# A nanobody against protein regulator of cytokinesis 1

The target was protein regulator of cytokinesis 1 from Sciurus carolinensis: MKKVIEAIRVELARYWNQCFYSQEQRQVFAPYYAEDYTENLLQLHDAEIVWLRNYYEVHKELFEGVQKWEESWRLFLEFERKASDPSRFTNQGGNLLKEEKQ

The starting nanobody, numbered sequentially along its chain, was: QVQLVETGGGSVQAGDSLTLSCAASERLSDDAYLGWYRQVPGKEREPVAALRAADGRTNYADSVEGRFTISRDNAKNTMYLRMSSLKPEDTAVYYCAALDRTLYRIPLAYWGQGTQVTVSS

A model of the two together, with the target as the first chain:
Amino acid sequence: MKKVIEAIRVELARYWNQCFYSQEQRQVFAPYYAEDYTENLLQLHDAEIVWLRNYYEVHKELFEGVQKWEESWRLFLEFERKASDPSRFTNQGGNLLKEEKQ
Amino acid sequence: QVQLVETGGGSVQAGDSLTLSCAASERLSDDAYLGWYRQVPGKEREPVAALRAADGRTNYADSVEGRFTISRDNAKNTMYLRMSSLKPEDTAVYYCAALDRTLYRIPLAYWGQGTQVTVSS
């Protein structure tokens, strides 16, 4: 019972990430945090993952689009952070003034 | 319950410009994702353009970058897709979409009904 519930919890977390759940939204499914591994707890987890998989599939195109754009924005922000890093200005700083223009 | 309604679709010729509008019935949260998708018959909907409400950052599919511009008017709860230098390959049903991440118990995905854009050569 415990192993199955914990496997569903891993799946729930994966789909929560793919559907862009906030931390507060993840807490709405309170059974996730319960430690009484009963048949009722298993049934609650099974119902939730079945619903969540379907929610993802119905809107898959939207979620995949947002994921692609979030990855692009993450890479862009990392580029900006690296461009602003003082350690980049040591012996190789000749182009840095141009990189700071927005 | 937010509703999205697209307007502005139609038939144009290659090289023309067209602006689509997407009106939301209610204000979305400050961290919503706003976007345009398009669908050619027999294919899945593909992402075209996105705007992140929190910071206004935009992104575009490679096939439309430099030709299409997403924007919004918060006072009107409306987003736009300005399409210029249209090509026959841009012919599709265009859908506006939103992901409202934090106002509700779950992130809510919204789709408009779609508007047809047809570009003749």

All structures and binding outcomes here were predicted by computation, not measured.

## CDR3 along the target's aromatic residues

The first trial swapped L99F and I106R into the nanobody's CDR3, and computed binding fell sharply. Phe99 kept leucine's contacts with target Phe20, Leu62, Phe63 and Val66. Arg106 still lay against target Tyr21 and Trp51 but lost Tyr55, and its charge may have suited that aromatic patch less than isoleucine did.

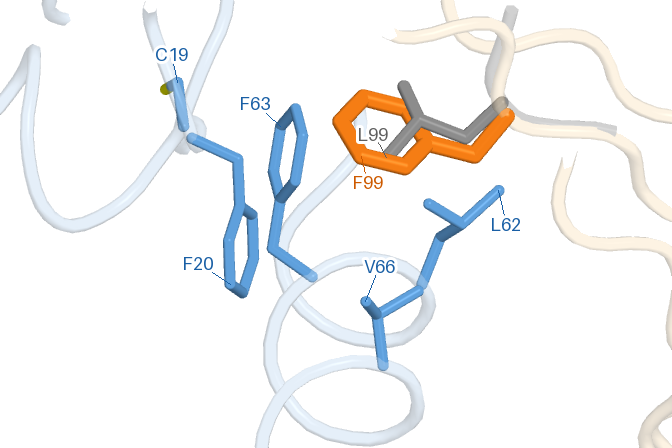
L99F is shown with target Phe20, Leu62, Phe63 and Val66, the old side chain gray, the new one orange and the target blue. Here and below, any dashes link polar atoms that lie close in one sampled model; the description keeps to bonds found in a majority of the models.

Y104R with P107R also sent computed binding far down. Arg104 lost the backbone hydrogen bond to target Gln25. Arg107 bonded to target His59, while binder Leu108 took over proline's contacts with target Tyr21, Gln25 and Tyr55. Without the rigid proline, the loop seemed to have slipped.

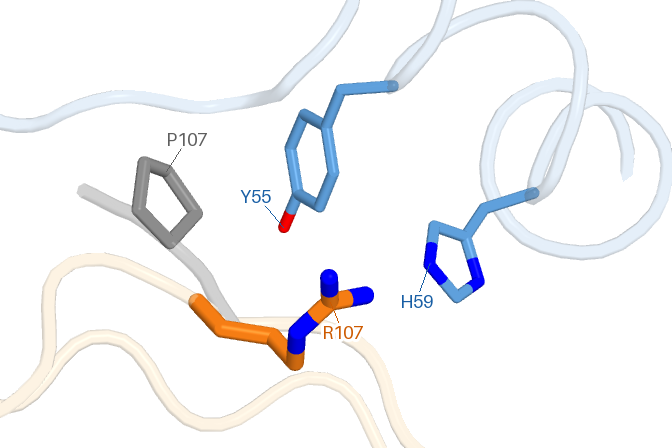
P107R is shown near target Tyr55 and His59, with the old binder laid onto the new pose.

## CDR1 and CDR2 around target Trp69

With Y33L and R105G, computed binding dropped steeply, and no reliable pose emerged. Binder Tyr33 had covered target Val66, Glu70 and Trp73 and hydrogen-bonded to Glu70, which leucine's side chain cannot do. Glycine also removed the side chain that had rested on target Val28.

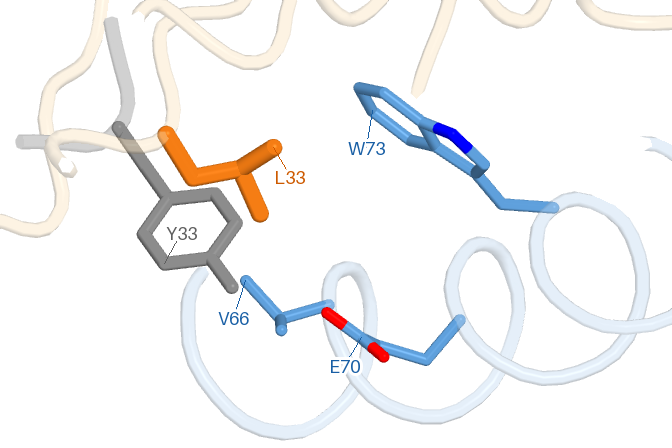
Y33L is shown with target Val66, Glu70 and Trp73.

The next trial combined Y33V, A50R and L99I, and computed binding went down heavily. Ile99 kept leucine's partners, but Val33 reached only target Val66. Arg50 formed a salt bridge with target Glu70, apparently too little to offset the other changes.

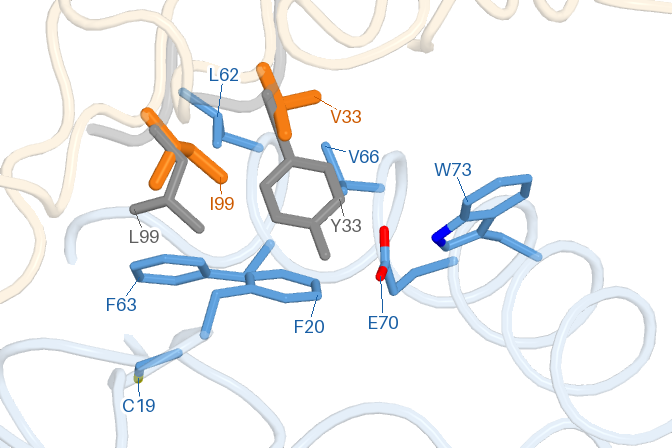
L99I and Y33V are shown with target Phe20, Leu62, Phe63, Val66, Glu70 and Trp73.

Y33G and R52K brought another large fall in computed binding, leaving the pose uncertain. Lysine preserved the charge with which binder Arg52 had paired with target Glu70, so the missing tyrosine was the likelier cause.

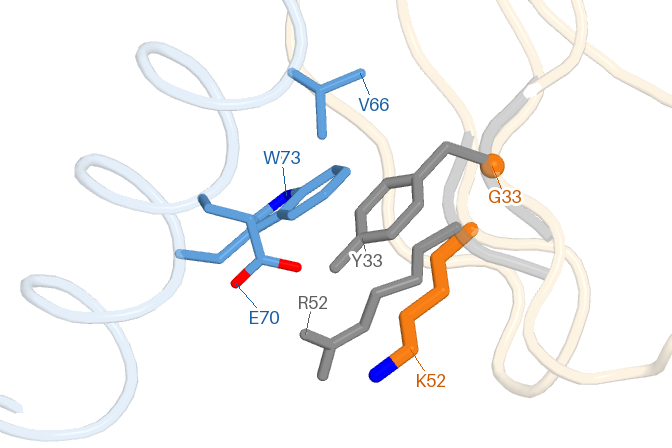
Y33G and R52K are laid onto the earlier pose beside target Val66, Glu70 and Trp73.

After R52D and R105N, computed binding held about level, and the starting design was kept. Asn105 still touched target Val28. Asp52 gave up packing on target Trp73 and put a negative charge beside Glu70, suggesting that the old salt bridge was worth little.

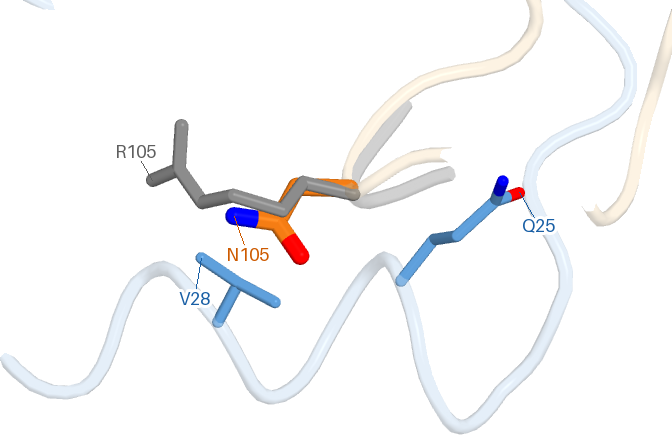
R105N is shown with target Gln25 and Val28.

A50I, T58V and L108S together raised computed binding and became the best design so far. Where alanine had met only target Trp69, Ile50 packed on both Gly65 and Trp69 and made a backbone hydrogen bond to the latter. The pose shifted: binder Arg52 left target Glu70 and Trp73 for Trp69, which binder Arg57 also reached. Val58 lost threonine's backbone bond to target Trp73, and Ser108, like leucine, only grazed target Tyr55. Fuller cover of Trp69 plausibly helped, though no swap was tested alone.

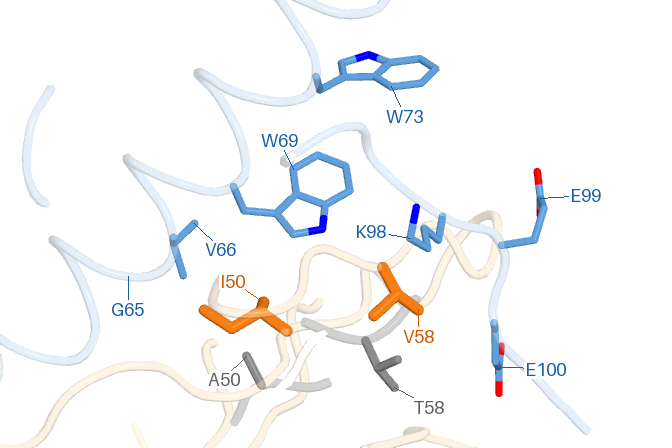
A50I and T58V are shown with target Gly65, Val66, Trp69 and Trp73.

## The Phe20–Phe63 patch and the neighboring helix face

On that new background, L51V, L99Y and R105K lowered computed binding. Val51 and Lys105 hardly met the target. Tyr99 kept leucine's contacts and added a hydrogen bond to the backbone of target Cys19, but the binder lost backbone bonds from Tyr104 to target Gln25 and from Ala109 to target Tyr55. The larger ring may have nudged CDR3 out of place.

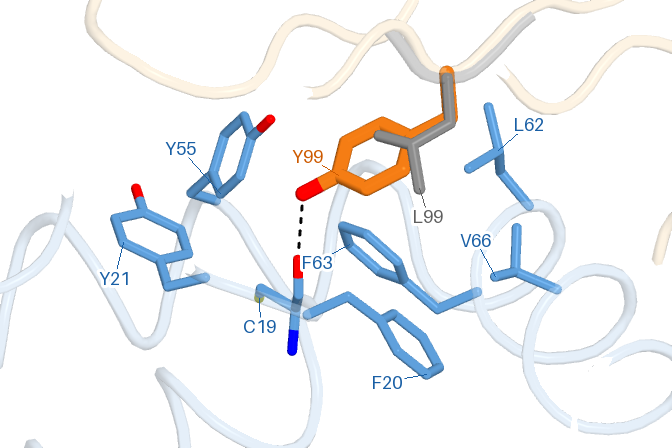
L99Y is shown with target Cys19, Phe20, Leu62, Phe63 and Val66.

Computed binding went far down with I50V and R52W. The shorter Val50 lost target Gly65 and the backbone bond to Trp69. Trp52 spread over target Val66, Trp69 and Glu70, but the pose moved and binder Tyr33 and Arg57 came off Trp69, perhaps crowded out.

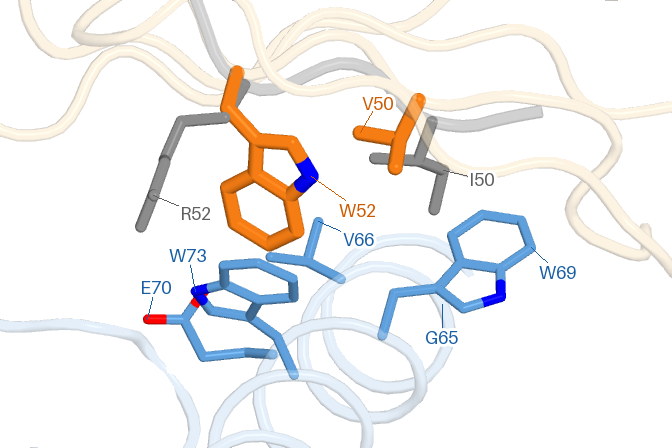
R52W and I50V are shown with target Gly65, Val66, Trp69 and Glu70.

Pairing I50M with L99V cut computed binding sharply. Met50 traded target Gly65 for Val66 and lost the backbone bond to Trp69. Val99 kept target Leu62 and Phe63 but seemed too short for Phe20 and Val66. Binder Arg52 regained its salt bridge with target Glu70, to no evident benefit.

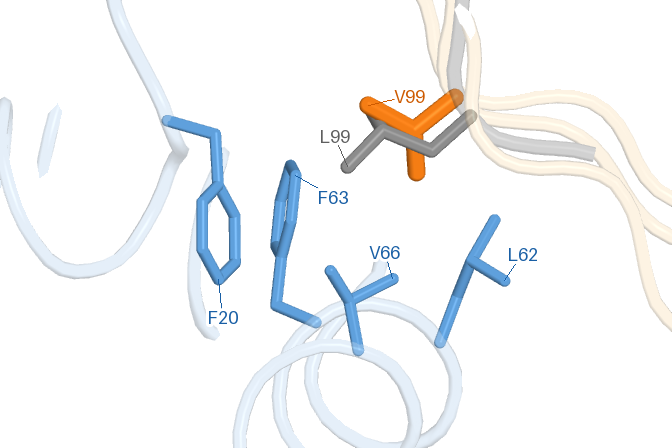
L99V is shown with target Phe20, Leu62, Phe63 and Val66.

In the trial of A98D and T102A, computed binding plunged and no dependable pose was found. The original residues had only brushed target Leu62 and Gln25, respectively, so lost contacts explained little. Aspartate may have been costly to bury beside a hydrophobic surface.

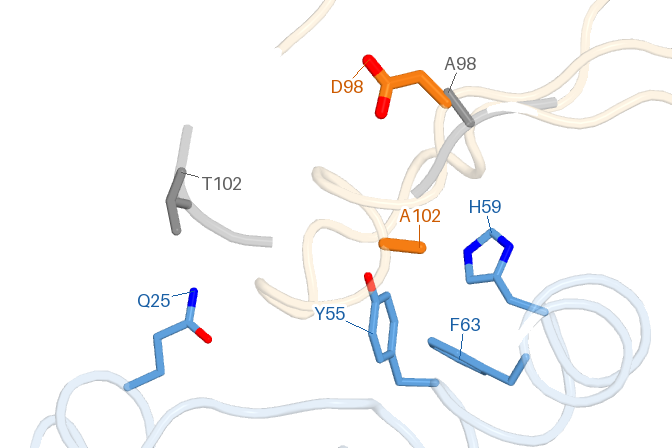
T102A and A98D are laid onto the earlier pose with target Gln25, Tyr55, His59 and Phe63.

R52L with A98E likewise took computed binding far down. Neither new residue held a steady contact, so position 52 no longer covered target Trp69. The pose shifted and binder Leu99 lost target Val66, again consistent with an acid fitting poorly at 98.

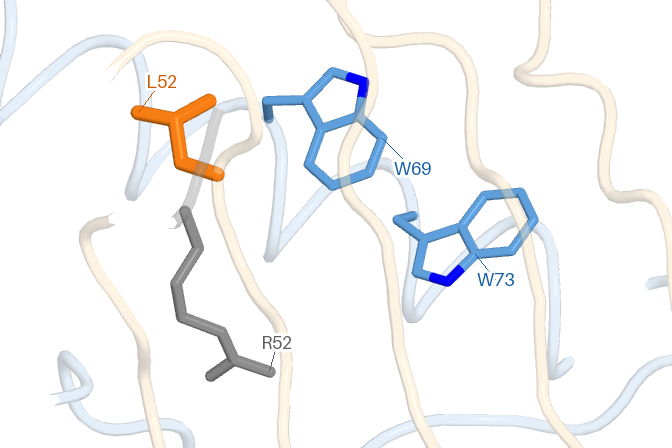
R52L is shown with target Trp69 and Trp73.

A steep decline in computed binding followed Y33L and R57S. In a shifted pose, Leu33 kept target Val66 but lost Trp69 and Glu70, including the hydrogen bond. Ser57 only skimmed target Trp69, whereas arginine had lain across both Trp69 and Trp73. Both swaps thus uncovered the same tryptophan.

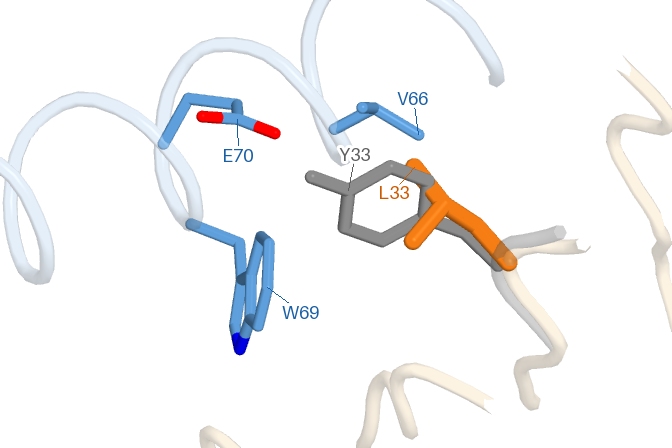
Y33L is shown with target Val66, Trp69 and Glu70.

## The edges at target Gln25 and Trp73

R101L and L103G sent computed binding up, and both were carried forward. Leu101 kept the backbone bond to target Gln25 and added packing on Phe20. Leu103 had made no stable contact, but Gly103 bonded to Gln25 through its backbone, while binder Tyr104 lost its own bond there. Glycine's flexibility may have let the loop settle, although binder Ala109 also lost its bond to target Tyr55.

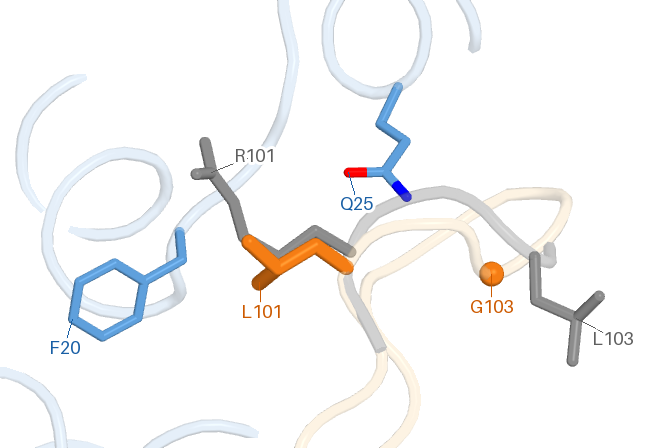
R101L and L103G are shown with target Phe20 and Gln25.

With R57F and P107N, computed binding fell a long way. Phe57 kept both target tryptophans, reached Phe76 and gained a backbone bond to Trp69. However, Asn107 retained only packing on target Tyr55, the pose shifted, and binder Leu101 and Gly103 let go of target Gln25. Losing the proline again appeared to unsettle CDR3.

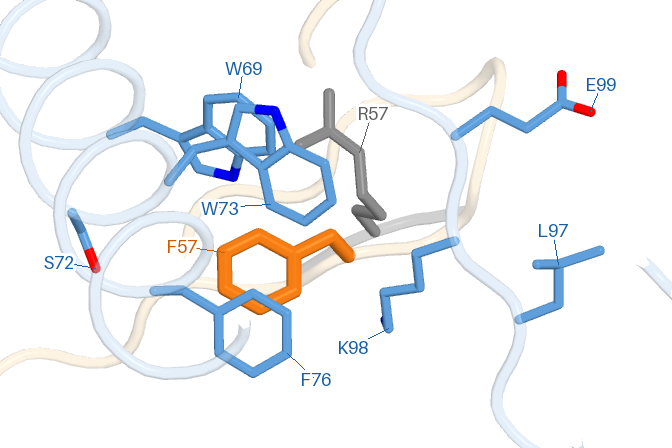
R57F is shown with target Trp69, Ser72, Trp73 and Phe76.

L99K and S108K drove computed binding sharply down, with no trustworthy pose. Ser108 had scarcely touched target Tyr55, so the likelier problem was Lys99 bringing a charge into the hydrophobic patch of target Phe20, Leu62, Phe63 and Val66.

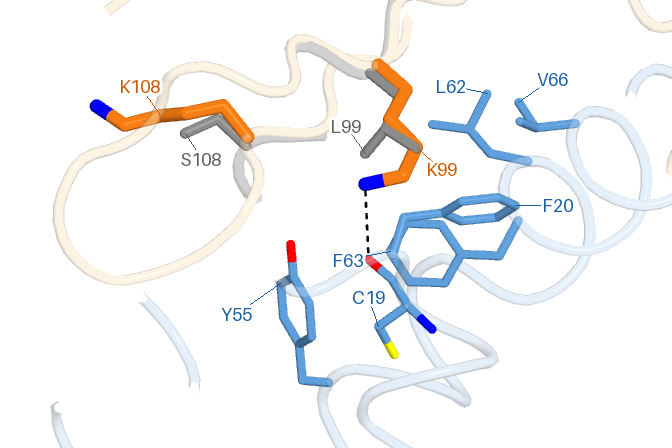
L99K and S108K are shown with target Phe20, Tyr55, Leu62, Phe63 and Val66.

For R57V and S108T, computed binding went up, and both swaps were kept. Val57 packed on target Trp69 and gained a backbone bond to it, leaving Trp73 to binder Arg52. Thr108 remained marginal, but neighboring Ala109 recovered its backbone bond to target Tyr55. Either β-branched residue might have steadied the local backbone.

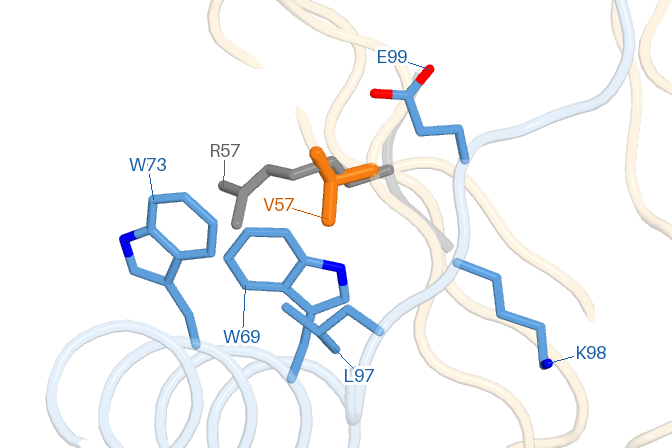
R57V is shown with target Trp69 and Trp73.

## The whole interface

That last design was the best overall, carrying A50I, R57V, T58V, R101L, L103G and L108T. Its computed binding was far above the start, and its interface was predicted with confidence.

Its sequence was: QVQLVETGGGSVQAGDSLTLSCAASERLSDDAYLGWYRQVPGKEREPVAILRAADGVVNYADSVEGRFTISRDNAKNTMYLRMSSLKPEDTAVYYCAALDLTGYRIPTAYWGQGTQVTVSS

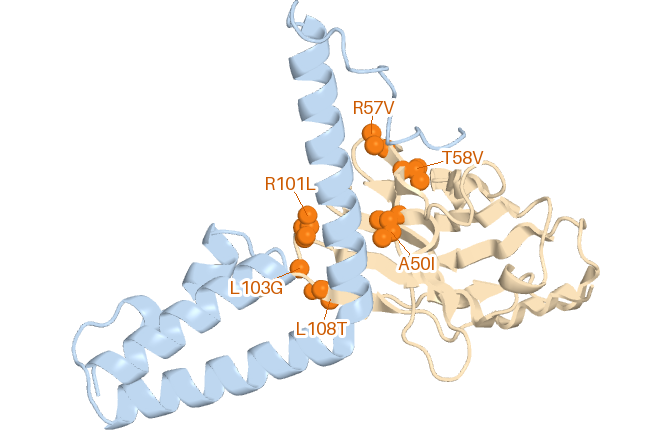
The final complex is shown with the target pale blue, the binder pale orange and the changed side chains as orange spheres.

## What this target wants from a binder

Swaps always came in groups, so preferences at single positions remained inferences. Around target Trp69, the predictions favored close hydrophobic cover from binder Ile50 and Val57, together with Tyr33, whose ring packed there while its hydroxyl could bond to target Glu70. A salt bridge from binder position 52 to Glu70 appeared dispensable.

In CDR3, they favored leucine at 99 against target Phe20, Leu62 and Phe63, and Ile106 and Pro107 against the aromatic patch around target Tyr21 and Tyr55. Leucine at 101 and glycine at 103 suited backbone bonding to target Gln25. Binder framework residues Tyr37, Arg45 and Trp111, never varied, held target His59, Glu61 and Leu62.

The predictions argued against shrinking binder Tyr33, replacing Ile50, Leu99 or Pro107, and placing acids at 98 or positive charges at 99 or 106. Extra contacts from a bulky side chain were no advantage in designs where CDR3 lost its backbone bonds to the target.